# A nanobody against a DUF211 domain-containing protein

The nanobody covered a patch of helix and neighbouring strands on its target, a DUF211 domain-containing protein from Thermoproteota. The helix presented charged side chains interspersed with leucines, and the strands a mixture of aliphatic and polar ones.

Target sequence: MGILRAVLDVLIPIKGIGIDELSLVLERVRGVEGVNITVKEIDVETESILIVIEGRDIDLKEVERELLNYGGVIHSIDQVISGKKIVEIPEFLYEL

Starting nanobody: EVQLVESGGGVVQPGGSLRLSCAASGFTFSNYYMEWVRQAPGKGPEWVSSISKILGTALYADSVKGRFTISRDNSKNTLYLQMNSLRPEDTALYYCARGAPTAGGPGTFSSDYSSQGTLVTVSS

Structure prediction before any mutation:
């Protein structure tokens, strides 16, 4: 049992680590097998980024610790999937 | 209006313990990461510890790791710092800070706020 995917809405400083290097830092965290970082919005001092992390038994506190070390702050956790298989949102739920 | 009010400081012998509190009002406490910062006489501000808003992940300066514990109680809008095994070099004015959403990370002070602090003196 463990976390298979987490989707994080994160703010990072503009004058800090690039998302390319950040993705490699997060890839090294225990349980992480893949990282996707997408820039959503850029402001004067910060970027709003969406981080999707997939793997097996992801150490989410260690993910947050790495983010904080580079000035990244989790604004919200938008999705968490745990268990043995990824369970996607069925399309019919978009219509509710 | 954002307000942060520290308490719990005092005079203690080396090896002693103190617990600092920071009462917050004027903002949604649970939406912000929080920090402790200290300033020793004649020195600039030194970041001590941070605690995240969602997962409660704590970070510490190397100088205090293993001795200090940051915590928060969102139901009471209160931030805490448990300080154990205090040393003379821990003598400082301690104050809490609200994490700034525009410039995140440990050691970053909120540009929106500063507080008076609570004095901790460690002496024999």
């Amino acid at each position: 049992m463990g976390i298979l995917r987490a989707v994080l809405d994160v703010l990072i400083p503009i004058k800090g680590i690039g998302i390319d290097e950040l993705s490699l830092v997060l890839e090294r965290v225990r349980g992480v097998e893949g990282v996707n970082i997408t820039v959503k919005e850029i402001d004067v001092e910060t970027e709003s980024i969406l981080i999707v992390i997939e793997g097996r038994d992801i150490d989410l506190k260690e993910v947050e610790r790495e983010l904080l070390n580079y000035g990244g702050v989790i604004h919200s956790i938008d999705q968490v999937i745990s268990g043995k298989k990824i369970v996607e949102i069925p399309e019919f739920l978009y219509e509710l | 209006e954002v307000q942060l009010v520290e308490s719990g400081g005092g005079v203690v012998q080396p090896g002693g313990s103190l617990r600092l509190s920071c009462a917050a009002s004027g903002f949604t406490f649970s939406n912000y990461y929080m920090e402790w910062v200290r300033q020793a006489p004649g020195k600039g501000p030194e970041w001590v510890s941070s605690i995240s808003k969602i997962l409660g992940t704590a970070l510490y300066a190397d100088s205090v790791k293993g001795r200090f514990t940051i915590s928060r109680d969102n139901s009471k809008n209160t931030l805490y710092l448990q300080m154990n095994s205090l040393r003379p070099e821990d003598t400082a004015l301690y104050y809490c800070a609200r994490g700034a959403p525009t410039a995140g990370g440990p050691g970053t002070f909120s540009s929106d706020y500063s507080s008076q602090g609570t004095l901790v003196t460690v002496s024999s």

Numbering is sequential along each chain and follows no antibody scheme. At the outset, binder Ser52, Leu55, Thr57 and Leu59 lay along the target helix, while binder Tyr33, Lys53 and Ile54 met the target strand from Val73 to Ile77. Each round mutated the best design so far, the template. All structures and binding effects were computed, not measured.

1. Valine in place of Ile54, with phenylalanine in place of Leu55, was predicted to be affinity-neutral. The valine kept target Ile77 and traded Ser76 for Ile74. The phenylalanine retained leucine's packing against target Leu60, Glu64 and Ile77 and added Ile74, but a backbone hydrogen bond to Lys61 disappeared. One hydrophobic pair apparently stood in for another, and the template stayed as it was.

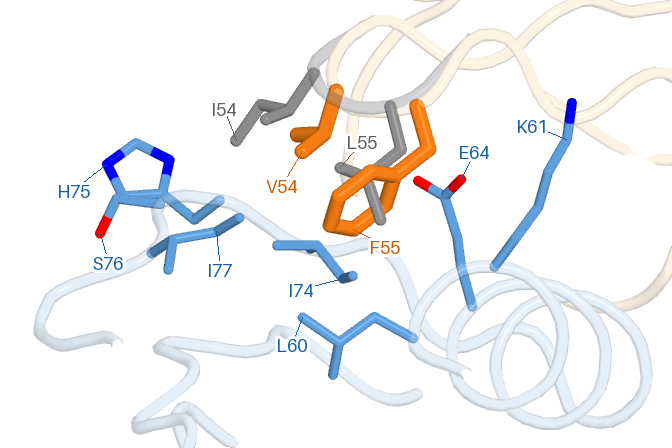
Valine and phenylalanine in place of Ile54 and Leu55 near target Leu60, Ile74 and Ile77, with old side chains gray, new ones orange and target residues blue. These views use one predicted model apiece and draw its polar contacts as dashes; the text goes by what most predictions agree on, which may be fewer bonds.

2. With histidine in place of Leu55 and aspartate in place of Thr57, the modelled complex was less tight than the template's. Leu55 had rested on target Leu60 and Ile77, and Thr57 had hydrogen-bonded to target Glu64. The variant could not be placed reliably, so lost hydrophobic packing and repulsion between aspartate and Glu64 remained conjectures.

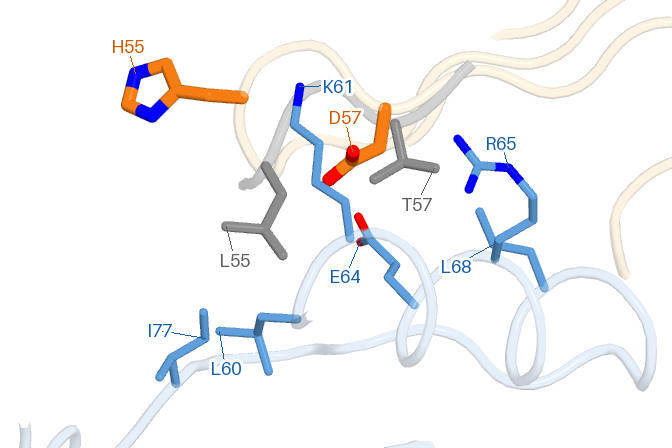
Histidine and aspartate in place of Leu55 and Thr57, laid onto the earlier pose beside target Leu60, Glu64 and Arg65.

3. The variant with threonine in place of Ser52 was a stronger predicted binder and became the template. Like serine, threonine hydrogen-bonded to target Glu64 and packed against it. The gains lay elsewhere: binder Ala103 reached target Ile12 and Pro13, and binder Gly104 paired backbones with target Gly71, although binder Thr57 left target Leu68. The added methyl may have adjusted how the nanobody sat.

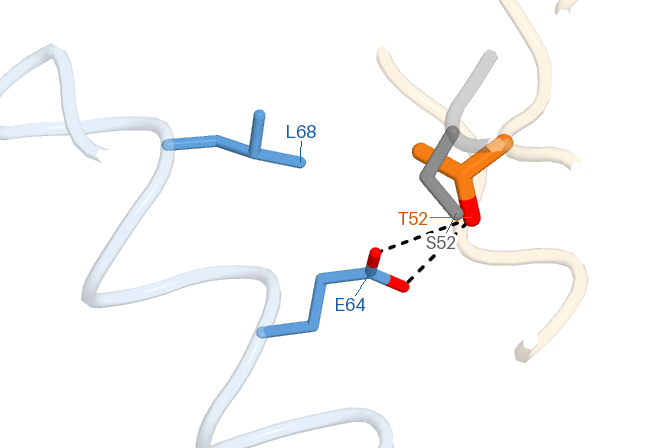
Threonine in place of Ser52, with target Glu64 and Leu68.

4. Swapping in threonine in place of Ala58 and glycine in place of Ala100 strengthened predicted binding, and both were kept. Position 58 retained its backbone hydrogen bond to target Arg65, and position 100 had no lasting contact before or after. Binder Thr102 took over target Ile12 and Pro13 from Ala103, which inherited Gly104's backbone bond to target Gly71. Glycine may have let this loop resettle, but neither mutation was tested alone.

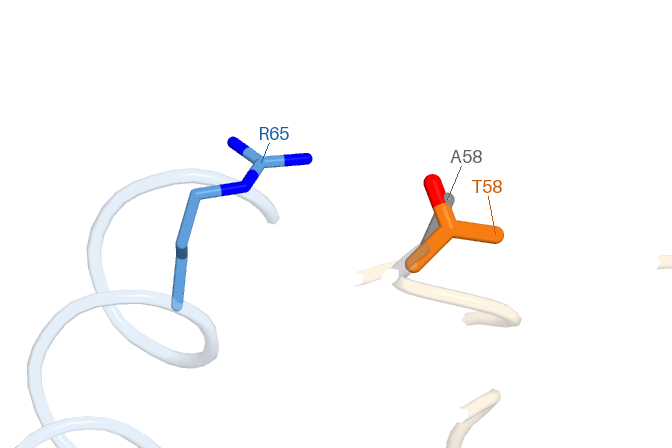
Threonine in place of Ala58, with target Arg65.

5. Set against the template, tyrosine in place of Lys53 with glutamate in place of Thr108 gave superior computed binding, and both were carried forward. Lysine had hydrogen-bonded to the backbone of target His75, whereas tyrosine bonded to its side chain. The backbone of binder Pro101 also engaged His75, and binder Ile54 exchanged target Ser76 for Ile74 and His75. Position 108 made no steady contact either way, so tyrosine seemed the likelier contributor, though its effect was not isolated.

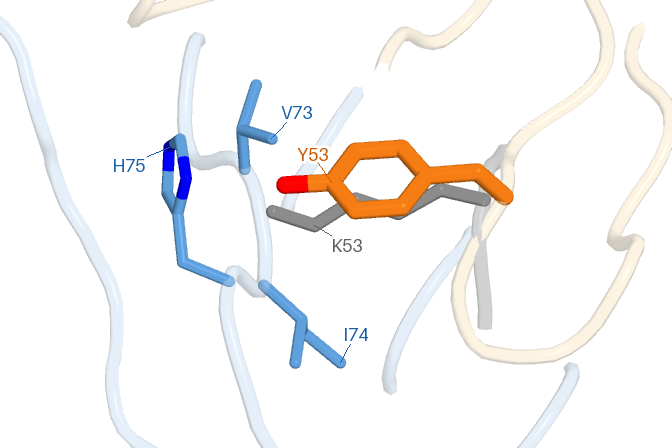
Tyrosine in place of Lys53, with target Val73, Ile74 and His75.

6. Tryptophan in place of Tyr53, with proline in place of Ala103, was predicted to be severely detrimental. Tryptophan only grazed target Ile74 and His75, and the histidine lost its bonds from binder positions 53 and 101. Proline, which lacks an amide hydrogen, touched target Pro13 but gave up the backbone pairing with Gly71. Either loss could have mattered.

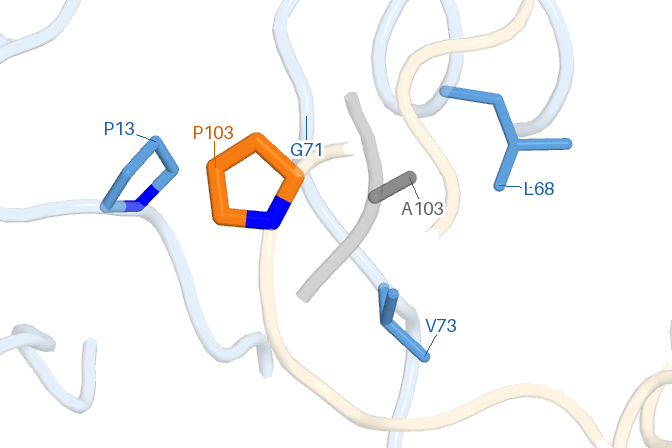
Proline in place of Ala103, with target Pro13, Leu68, Gly71 and Val73.

7. Glutamine in place of Ile54 was computed to be affinity-neutral and was not kept. It still lay against target Ile74 and Ile77, and replaced packing on His75 with a hydrogen bond to that residue's backbone. Its methylenes and amide together seemed to compensate for the isoleucine.

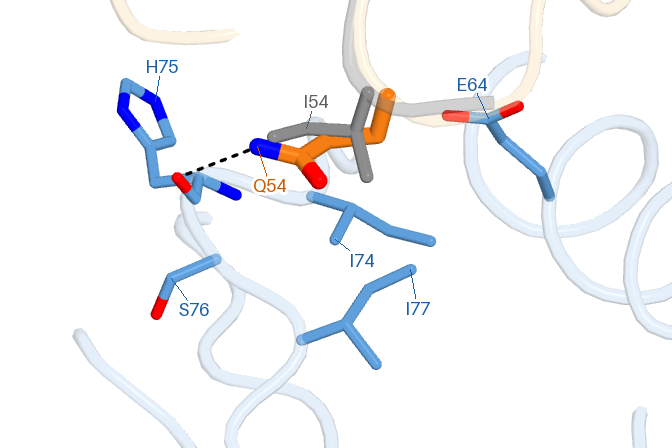
Glutamine in place of Ile54, with target Ile74, His75 and Ile77.

8. With tyrosine in place of Leu55, the complex was predicted to hold together less tightly. Tyrosine kept leucine's partners, adding contact with target Lys61 and a backbone hydrogen bond to Glu64. However, binder Tyr53 switched from the side chain of target His75 to the strand backbone, binder Ile54 lost His75, and binder Leu59 lost target Arg65. Phenylalanine had been tolerated in an earlier pair, so accommodating the hydroxyl may have been what disturbed the neighbours.

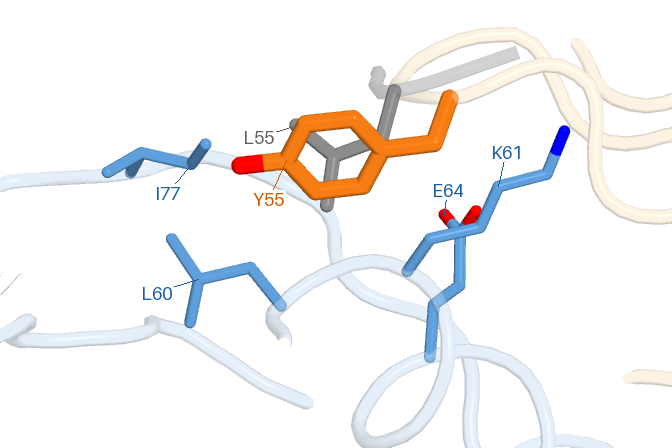
Tyrosine in place of Leu55, with target Leu60, Lys61, Glu64 and Ile77.

9. The variant with serine in place of Thr52 was modelled as an equally effective binder, and threonine stayed. Serine kept the hydrogen bond to target Glu64 but no longer packed against it or Leu68. Threonine's advantage in round 3 apparently depended on the surrounding sequence.

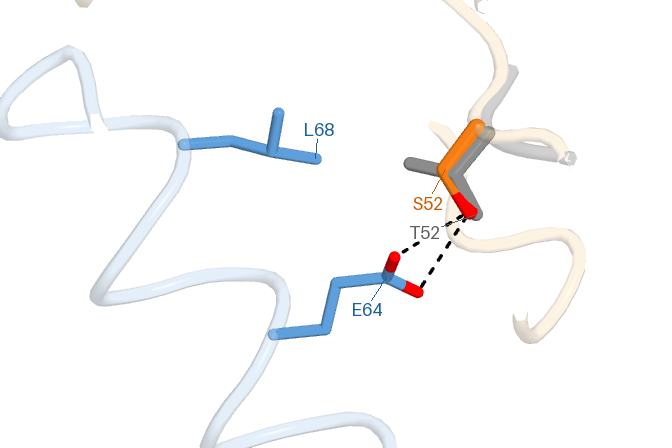
Serine in place of Thr52, with target Glu64 and Leu68.

10. Putting valine in place of Tyr53 left a weaker predicted binder. Valine packed against target Ile74 and Ile77 and made a backbone bond to Glu64, but the bond to His75 was gone. The nanobody shifted, bringing its Asn31 and Tyr32 onto the strand and pulling its Leu55 off target Leu60. The new contacts apparently did not repay the losses.

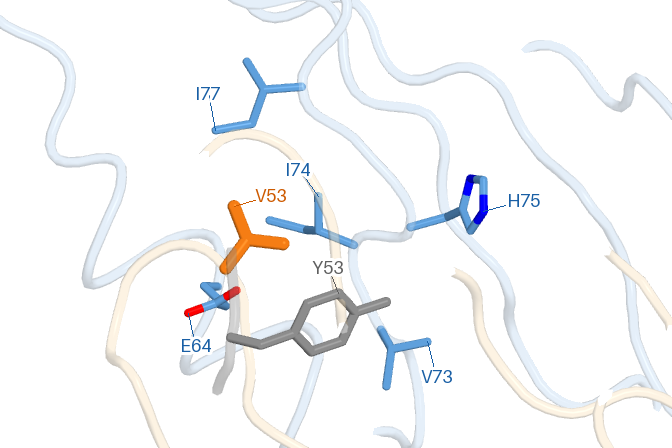
Valine in place of Tyr53, with target Glu64, Ile74, His75 and Ile77.

11. Compared with the template, arginine in place of Tyr53 with leucine in place of Ile54 showed inferior computed binding. Arginine, like the original lysine, bonded to the backbone of target His75, and binder Pro101 lost its bond to that residue. Leucine touched target Ile74 and Ser76 but left His75 and Ile77. A poorer hold on the histidine was a plausible cause.

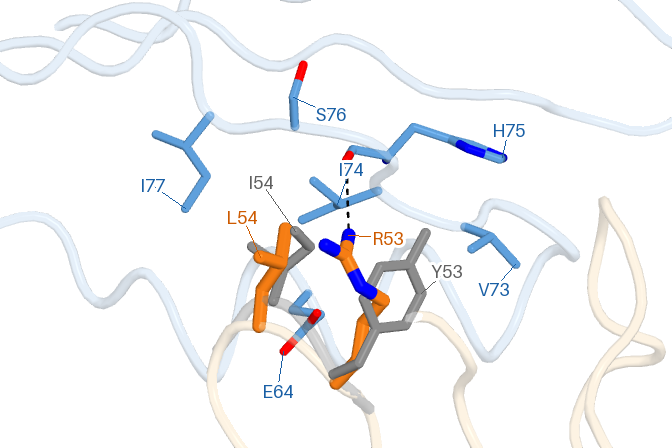
Arginine and leucine in place of Tyr53 and Ile54, with target Val73 through Ile77.

12. Asparagine in place of Thr52, with glutamate in place of Pro101, was predicted to be highly detrimental. Asparagine still bonded to target Glu64, though it lost Leu68. Glutamate preserved the backbone bond to target His75 and added packing on Leu11. These contacts did not explain so large a drop; losing proline's rigidity was one possibility.

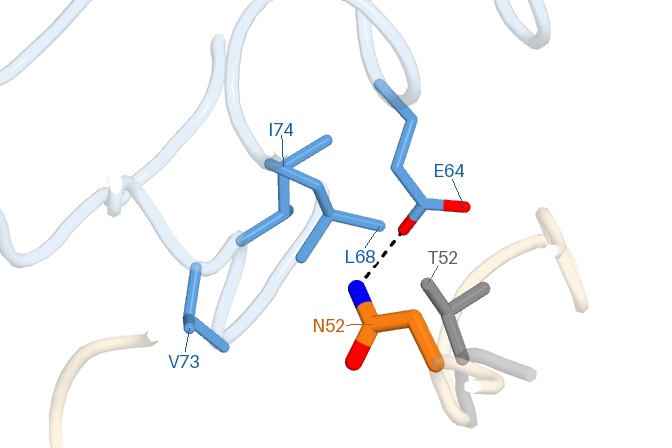
Asparagine in place of Thr52, with target Glu64, Leu68, Val73 and Ile74.

13. Arginine in place of Tyr53, with methionine in place of Leu55, was computed to be sharply affinity-reducing. Arginine again took the backbone of target His75, while binder Ile54 and Pro101 lost that residue. Methionine gained target Lys61 but released Ile77. The drop exceeded that of round 11, perhaps because position 55 no longer bridged helix and strand.

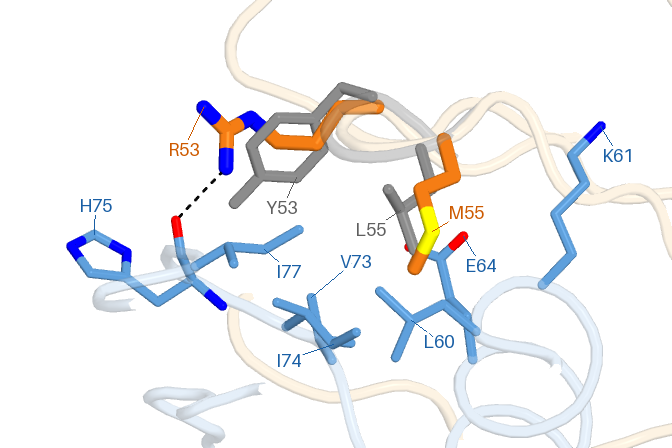
Arginine and methionine in place of Tyr53 and Leu55, with target Lys61, His75 and Ile77.

14. With leucine in place of Ala103, the modelled complex was less tight. Alanine had nestled against target Gly71 and paired with its backbone, whereas leucine made no persistent contact. So close an approach probably left little room for a larger side chain.

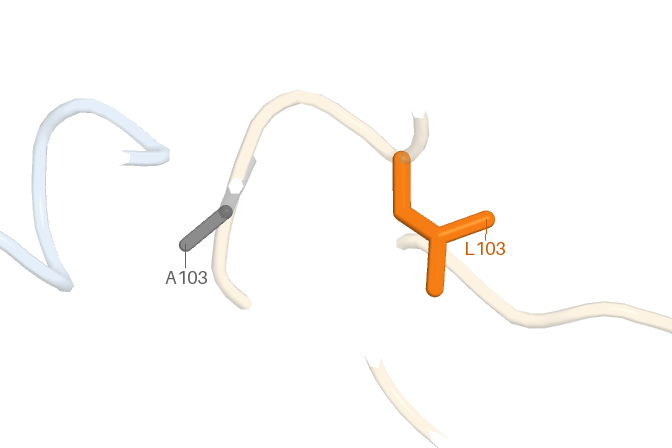
Leucine in place of Ala103, with the old binder laid onto the new pose and no target residue near enough to draw.

15. The variant with valine in place of Tyr53 and aspartate in place of Leu55 was a far weaker predicted binder. The nanobody shifted again, and its Thr57 lost the hydrogen bond to target Glu64. Aspartate touched target Lys61 and made a backbone bond to Glu64, but abandoned Leu60 and Ile77. Valine alone had cost less, suggesting that a carboxylate suited this hydrophobic spot poorly.

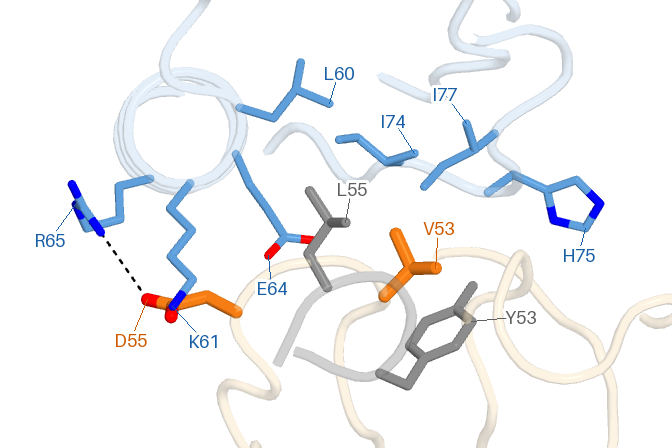
Valine and aspartate in place of Tyr53 and Leu55, with target Leu60, Glu64, His75 and Ile77.

16. Swapping in phenylalanine in place of Tyr33 left predicted binding about equally good, and the template was unchanged. Either ring lay against target Val73, so the hydroxyl appeared dispensable.

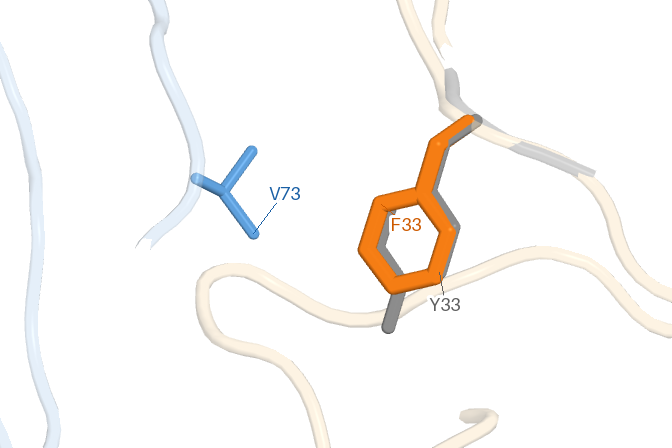
Phenylalanine in place of Tyr33, with target Val73.

The best design was the template from round 5, carrying Thr52, Tyr53, Thr58, Gly100 and Glu108. It was predicted to bind far better than the starting nanobody, with moderate confidence in the modelled interface.

Final nanobody: EVQLVESGGGVVQPGGSLRLSCAASGFTFSNYYMEWVRQAPGKGPEWVSSITYILGTTLYADSVKGRFTISRDNSKNTLYLQMNSLRPEDTALYYCARGGPTAGGPGEFSSDYSSQGTLVTVSS

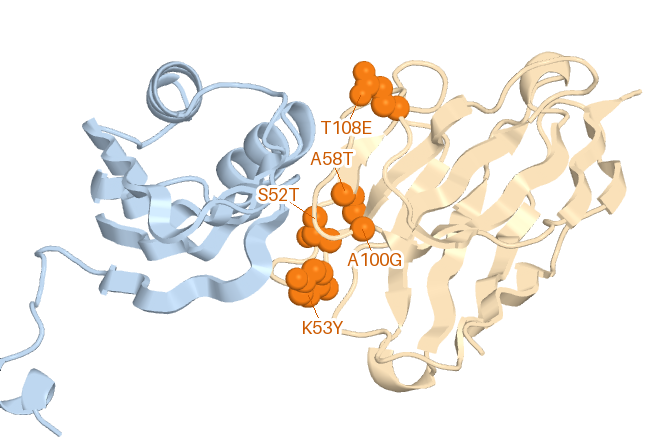
The whole final complex, with the target pale blue, the binder pale orange and side chains that differ from the start as orange spheres.

Overall, the predictions favored a binder that held helix and strand together. On the helix, that meant small hydroxyl side chains at binder positions 52 and 57 bonding to target Glu64, and leucine at 55 spanning target Leu60 and Ile77. On the strand, they favored binder Tyr53 and the Pro101 backbone engaging target His75, an aromatic ring at binder position 33 over target Val73, and a side chain at 54 able to pack against target Ile74 and Ile77. Binder Thr102 covered target Leu11 through Pro13, while a small alanine at 103 allowed backbone pairing with target Gly71.

The predictions disfavored valine at binder position 53, tyrosine at 55 and leucine at 103. Tryptophan or arginine at 53, histidine, methionine or aspartate at 55, aspartate at 57, asparagine at 52, glutamate at 101 and proline at 103 were suspect too, though tested only in pairs. Added contacts did not raise predicted affinity when they came at the expense of the bond to the side chain of target His75.